# Minibinder mutations against a Burkholderiales tyrosine recombinase

The target is a tyrosine-type recombinase/integrase from Burkholderiales, possibly a single domain of the protein. Its site consists of several helices and neighboring loops, which a 74-residue minibinder meets with two helices and the loop between them. The structures and binding effects described here, however plausible, are computed rather than measured.

Target sequence: MYITDAVYNAVYACASAPLQDAMDLAYLTGQRPADALRMTEHDIIDGHLMLTQEKTKQPLRIVITGRLAELVKRIEARKATHNDVTGALLVNSHGKRLTAPALRSQFDSAREAAALATPALAADIRAFWFYDLRAKAADDISDERGEQAASELLGHDSVKTTQRHYLRRGKIVHPTK

Starting binder: MTDEEALRRLREFYRRSMESFRRNVASGDLEPEDLEDRAYSTARSFGGLAADLARELGEEELARVLRRFLEEVR

Computed backbone of the complex, before any changes:
């Protein structure tokens, strides 16, 4: 399912700071949740977020600009309030590495709170799986910069994989007149 | 709320969940851990929907509707 901005924002408004950072990082980078949880400060080199996707071994260099740059600054500011030394970008409320079970628990709680707070969107909110942020990123980039750019962000070898499985809203086409 | 309205909401939840699941499986992107996370997420969302239905319909009536729904999806 494509996750609309309204649904995204409804869940985001009910999210803890760790979950907000996780949602933003997963959306802005288009990466699998497991890969987002593995990102560290050491992966930031010369204005790029360097990663190798765990599942596919695909290397990517993601330019740190715009909202991603703002997110990195926000993450660093929140981490600076703790005495911890973890290099992970995604940390819990104590400054320790955010774990997959903790992410799941926090997301499920925020989603339910959002469904209660916004009943008109509750069906759409309850259909929102955290992994769907990857498809949202693909659709939004495809609309902005084309299907090849979406495929590159997701690390797919073929644009057809992105088209078949991640582009949920259909192609924008123009009439002859 | 009527039994048919509650059943309609259960059917829609099932349809949307299955469509999303089929797409993700077909992508080849899901690992066993992703499938586990999907199942957990779906179960939590279903629990929320069931709680809403219990409040709006009543617990005994929800139990009746759920039995009917489960027969439909076998």
């Amino acid at each position: 399912m494509y996750i609309t901005d309204a649904v995204y924002n409804a869940v985001y408004a009910c999210a803890s700071a760790p979950l907000q950072d996780a949602m933003d990082l997963a959306y802005l980078t288009g990466q699998r949740p497991a890969d987002a949880l593995r990102m560290t400060e050491h992966d930031i080199i010369d204005g790029h977020l360097m990663l190798t996707q765990e599942k596919t071994k695909q290397p990517l260099r993601i330019v740190i600009t715009g909202r991603l740059a703002e997110l990195v600054k926000r993450i660093e500011a929140r981490k600076a309030t703790h005495n911890d030394v973890t290099g992970a970008l995604l940390v819990n409320s104590h400054g320790k590495r955010l774990t997959a079970p903790a992410l799941r628990s926090q997301f499920d709680s925020a989603r339910e709170a959002a469904a209660l707070a916004t009943p008109a969107l509750a069906a759409d909110i309850r259909a929102f799986w955290f992994y769907d942020l990857r498809a949202k990123a693909a659709d939004d980039i495809s609309d902005e910069r084309g299907e090849q750019a979406a495929s590159e962000l997701l690390g797919h070898d073929s644009v057809k994989t992105t088209q078949r499985h991640y582009l949920r809203r259909g192609k924008i086409v123009h009439p002859t007149k | 709320m009527t039994d048919e309205e509650a059943l309609r909401r259960l059917r829609e939840f099932y349809r949307r969940s299955m469509e999303s699941f089929r797409r993700n499986v077909a992508s080849g992107d899901l690992e066993p851990e992703d499938l586990e996370d999907r199942a957990y997420s779906t179960a939590r969302s279903f629990g929320g929907l069931a709680a809403d239905l219990a409040r709006e319909l009543g617990e005994e009536e929800l139990a009746r509707v759920l039995r009917r729904f489960l027969e439909e999806v076998r």

Each mutant is built on and compared with the reference, the best design up to that point.

## The binder loop and its flanking helices

The first mutant is D29L+L49E. Binder loop residue D29 forms salt bridges with target R32 and R134 and hydrogen bonds with Y131 and Y166, while L49, in helix 2, grazes target R126. When the pair is modeled, the complex is strongly destabilized. No reliable pose emerges. Leucine cannot pair with the arginines, a likely cost, but L49E may also contribute.

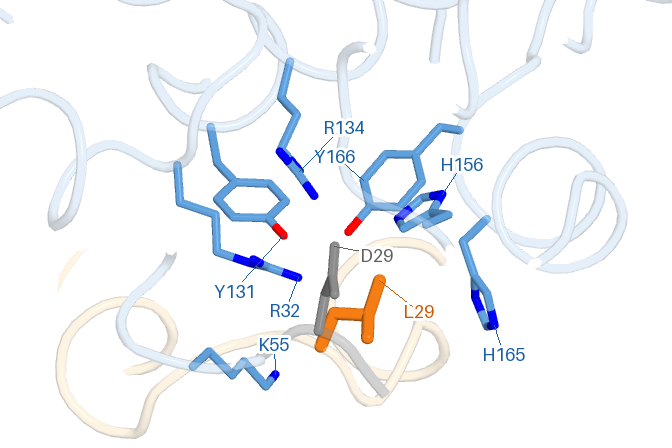
D29L near target R32, K55, Y131, R134 and Y166, with the old side chain gray, the new one orange and target residues blue. The close-ups each come from a single predicted structure, whose polar contacts are dashed; the text goes by what most predictions agree on, which may be fewer bonds.

S27G+E31I alters binder S27, which ends helix 1 against target H165 and Y166, and loop residue E31, which forms a salt bridge with target K55. This mutant is predicted to bind much worse. Its placement is uncertain, and lost packing, added flexibility or the missing charge could each be responsible.

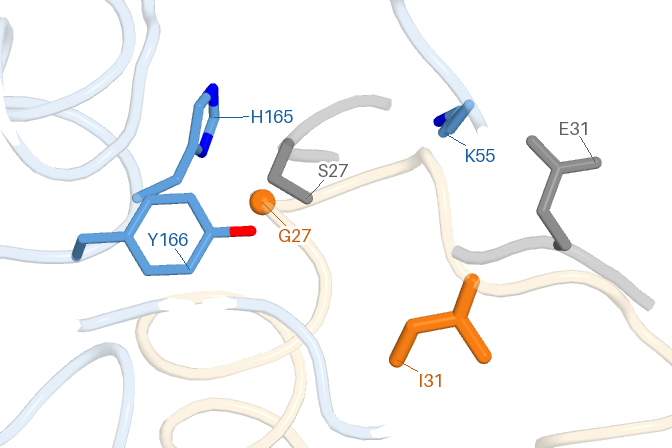
S27G+E31I overlaid on the earlier pose, with target K55, H165 and Y166.

S45A removes a helix 2 hydroxyl from a residue that hydrogen-bonds to target R111 and the R126 backbone. It would seem to leave predicted affinity about where it was, and the reference stands. A45 still rests against R126, and binder R16 gains contact with target A123 and A127. The hydrogen bonds appear dispensable, perhaps offset by alanine's preference for helices.

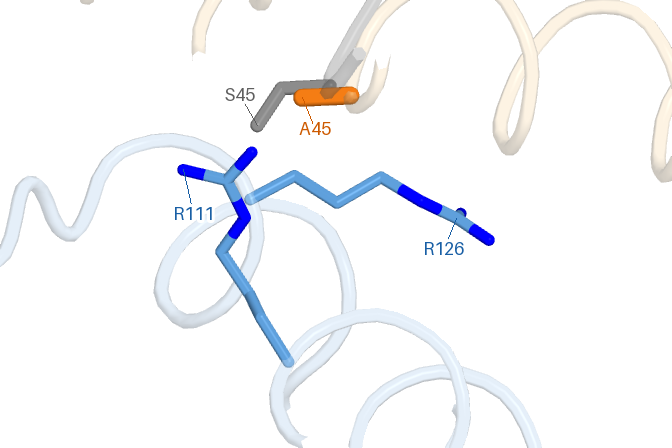
S45A with target R111 and R126.

A26N+D52I changes binder A26, whose helix 1 backbone hydrogen-bonds to target H165, and D52, which forms a salt bridge from helix 2 to target R126. As a result, much predicted affinity is lost. No dependable pose is found, and the two effects cannot be separated.

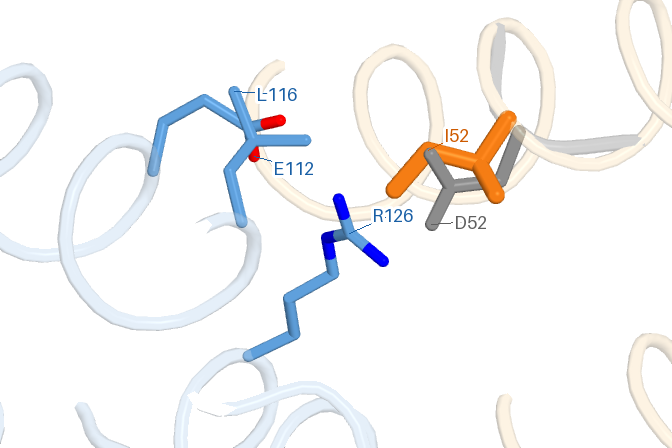
D52I overlaid on the earlier pose, with target E112, L116 and R126.

D52Q replaces the same partner of target R126 with a longer, neutral amide. Carrying it, the modeled complex appears more stable, and this mutant becomes the reference. Q52 hydrogen-bonds to R126 and reaches target L116. Binder F13 and L49 now also lie against R126, although G48 loses its backbone bond there. Binder R23 no longer crowds the like-charged target R168. Glutamine probably suits this spot by adding packing while keeping a polar link.

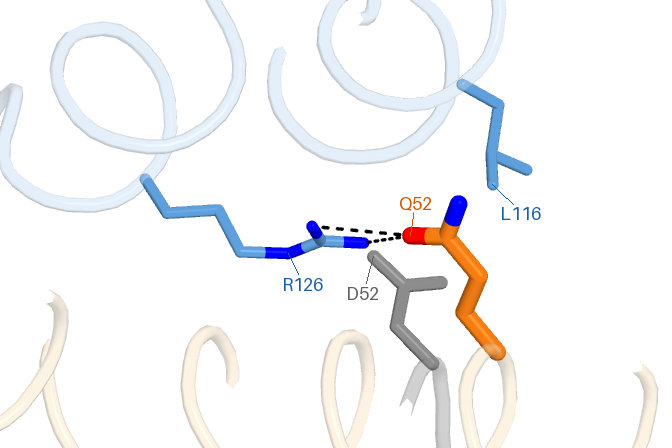
D52Q with target L116 and R126.

## The surface around target W129

R38Y exchanges a helix 2 arginine that lies against target W129 for an aromatic ring. When it is modeled, the complex is greatly destabilized. The binder adopts another pose, with Y38 against target S105. Arginine's long, cationic side chain suits a tryptophan face and may help hold the original arrangement.

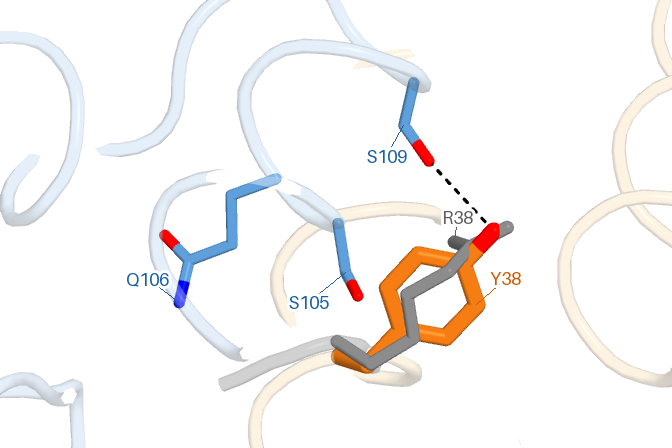
R38Y with target S105, Q106 and S109, the old binder overlaid on the new pose.

D34L changes a helix 2 aspartate that only brushes target W129 and Y131. The mutant is expected to bind worse. L34 packs against both rings, but binder D29 loses its salt bridge to target R32 and its backbone bond to K55. The added hydrophobic contact seems to come at the expense of the loop's polar network.

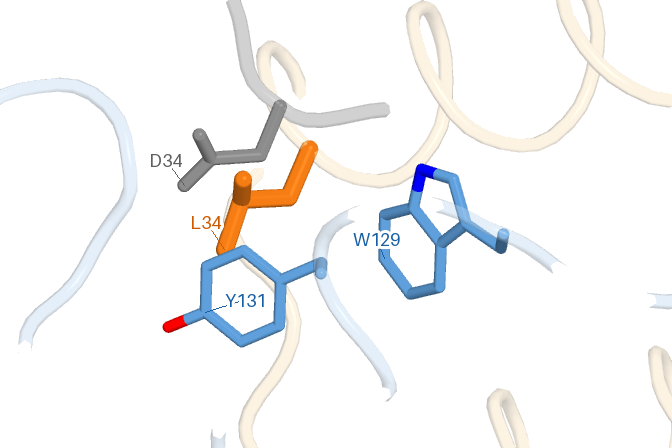
D34L with target W129 and Y131.

R38M+Y40P alters two helix 2 residues, which rest on target W129 and R104, respectively. It would seem to leave predicted affinity far lower. The pose shifts, with M38 and P40 only skimming target S105 and S93. Proline tends to disrupt helices, and the arginine is again absent, so either mutation could be the cause.

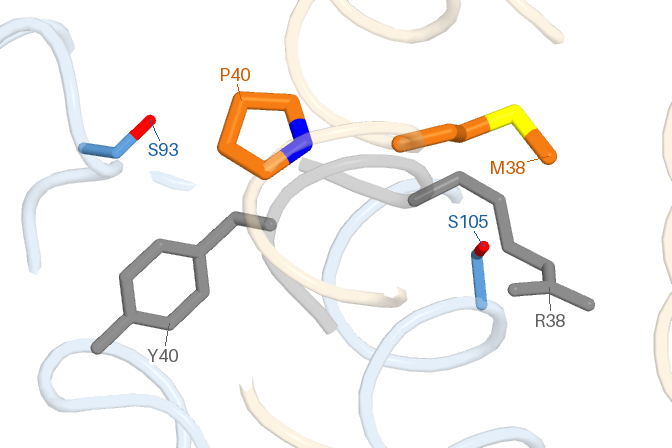
R38M+Y40P with target S93 and S105, the old binder overlaid on the new pose.

N24W enlarges a helix 1 residue that touches target W129. As a result, computed affinity is lost. W24 keeps that contact, but binder L30 loses its packing on target W129 and Y131, as does D29 on Y166. The bulky ring probably displaces the loop.

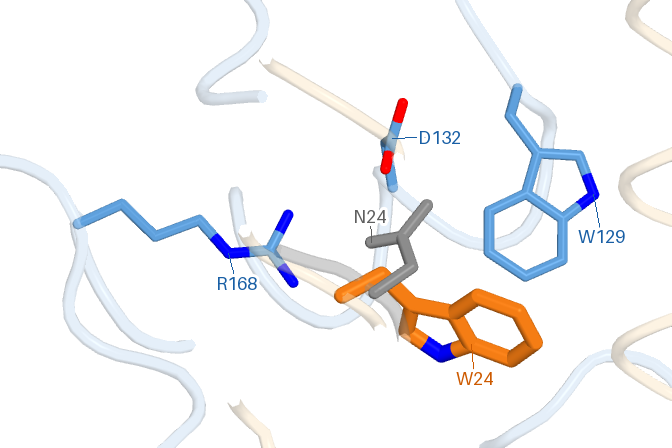
N24W with target W129, D132 and R168.

## Contacts with target R126, K55 and R168

L49K places a positive charge in helix 2 where leucine lies against target R126. Carrying it, the modeled complex appears far less stable. No pose is well defined. Repulsion from the arginine and loss of hydrophobic packing are both plausible reasons.

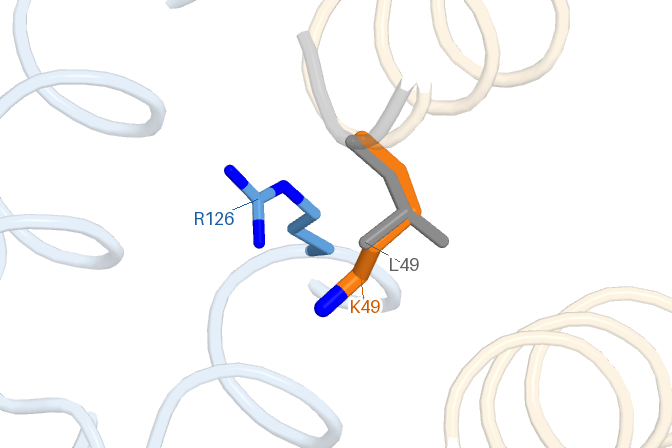
L49K overlaid on the earlier pose, with target R126.

E31D+L49K combines that mutation with a shortening of the loop acid paired with target K55. When both are modeled, the complex is severely destabilized. Placement is again uncertain. L49K does this alone, so little can be inferred about E31D.

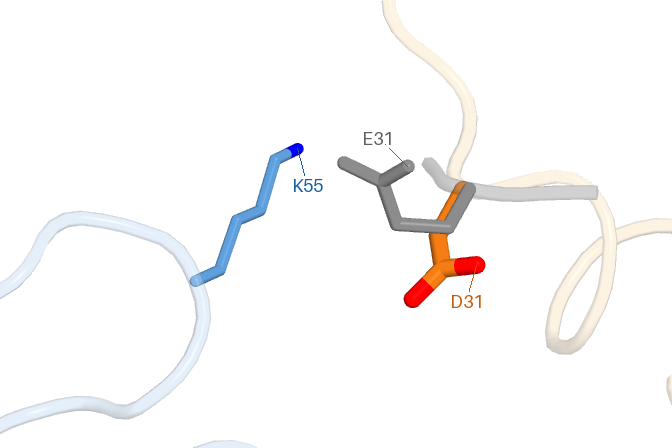
E31D overlaid on the earlier pose, with target K55.

R23L+L49H changes helix 1 residue R23, now only just in touch with target R168, and the leucine beside target R126. This mutant is predicted to bind much worse. H49 still meets R126 and L23 grazes target H165, but binder Q52 loses target L116 and R16 loses A123. The result fits a preference for a nonpolar residue at 49, though R23L may share the cost.

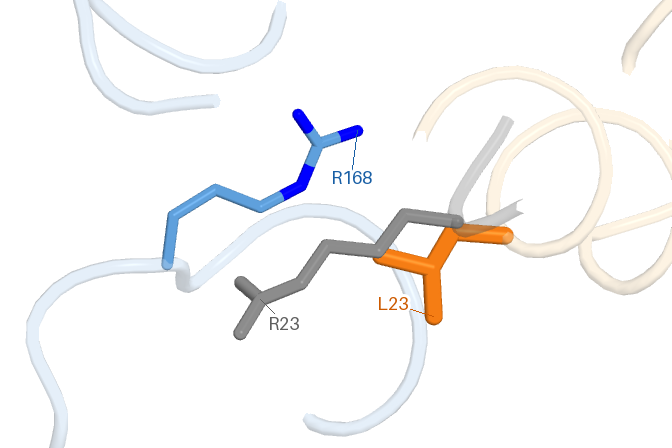
R23L with target R168.

## Contacts along target R104 to R126

Y40L+S41D alters helix 2, where Y40 rests on target R104 and S41 hydrogen-bonds to target R111. It would seem to leave predicted affinity lower. D41 gains a salt bridge to R111 and touches W129, but L40 makes no lasting contact. Binder R44 loses its salt bridge to target D108 and sits near the like-charged R111. The new ion pair apparently does not repay these losses.

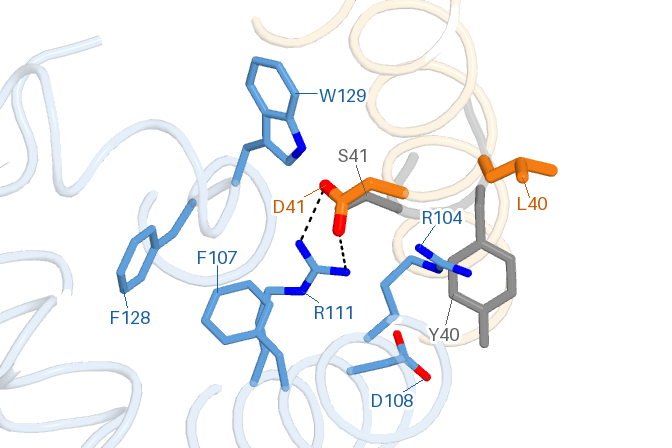
Y40L+S41D with target R104, D108, R111 and W129.

R16K+S45A changes helix 1 residue R16, which touches target A123 and forms a salt bridge with D124, and the serine bonded to target R111 and R126. As a result, predicted affinity is gained, and this mutant becomes the reference. K16 keeps the salt bridge and packs on both A123 and D124, while A45 stays against R126. The earlier neutrality of S45A points toward lysine fitting better, but the reference has since changed and R16K is not tested alone.

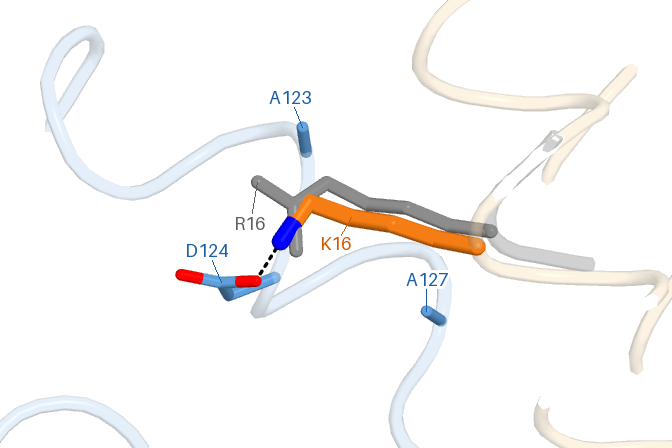
R16K with target A123, D124 and A127.

Y40F+R44S removes two helix 2 links to target D108: a hydrogen bond from Y40, which also rests on R104, and a salt bridge from R44. Carrying both, the modeled complex appears less stable. The binder moves, bringing F40 against target S16 and S93, and S44 against target S16. The D108 links probably help to position the helix, though neither is isolated.

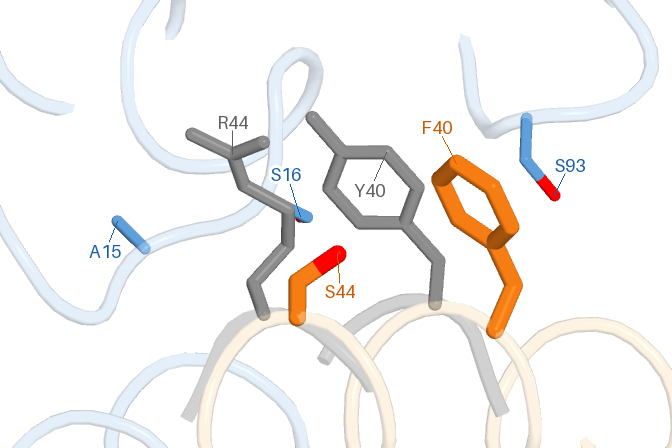
Y40F+R44S with target A15, S16 and S93, the old binder overlaid on the new pose.

## The central helix 2 arginine and the loop

R38N substitutes a short amide for the arginine on target W129. When it is modeled, the complex is strongly destabilized. The pose changes, and N38 hydrogen-bonds to target S105 and Q106. Aromatic, aliphatic and polar replacements all accompany a shift, suggesting that arginine's reach and charge matter together.

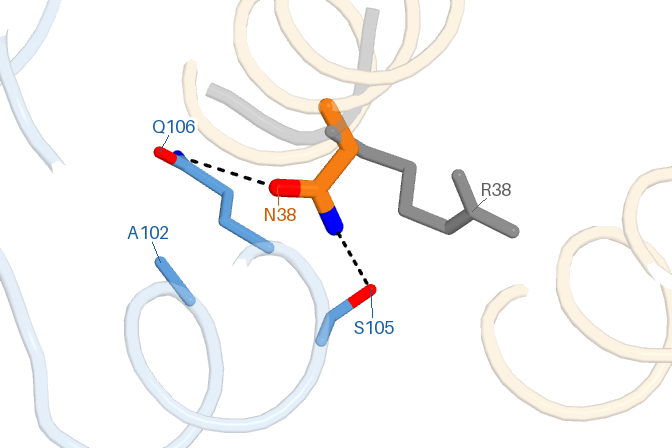
R38N with target A102, S105 and Q106, the old binder overlaid on the new pose.

D29E lengthens the loop acid, which now pairs with target R32, K55 and R134 and bonds to Y131 and Y166. This mutant is expected to bind about as well, and it is not retained. E29 keeps both arginine bridges and the Y166 bond, trading the K55 bridge and Y131 bonds for contact with target H156. Charge may matter more here than length.

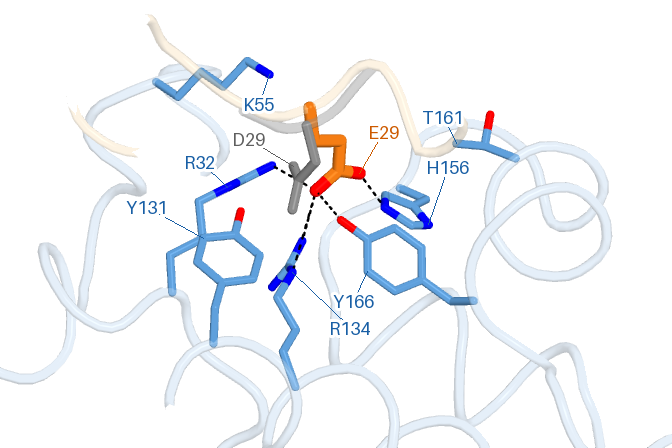
D29E with target R32, K55, Y131, R134, H156 and Y166.

## The resulting interface

The best design carries R16K+S45A+D52Q. It has a confidently modeled interface and is predicted to bind far better than the starting binder.

Final binder: MTDEEALRRLREFYRKSMESFRRNVASGDLEPEDLEDRAYSTARAFGGLAAQLARELGEEELARVLRRFLEEVR

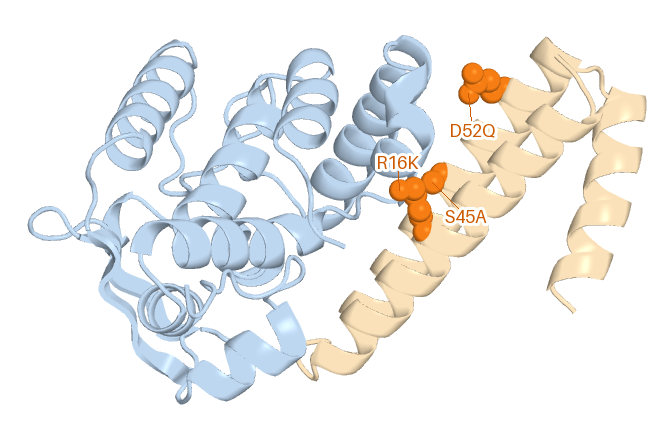
The final complex, with the target pale blue, the binder pale orange and side chains that differ from the start as orange spheres.

The predictions favor an acid at binder position 29, facing target R32 and R134, and arginine at 38, against target W129. Around target R126, they favor leucine at 49 and glutamine at 52, which also reaches L116; alanine suffices at 45. With less direct evidence, they support lysine at 16 for target D124, glutamate at 31 for K55, and tyrosine at 40 with arginine at 44 for D108.

They disfavor replacing binder R38, placing lysine at 49, and adding hydrophobic bulk at 24 or 34, where it appears to disturb the loop's existing contacts.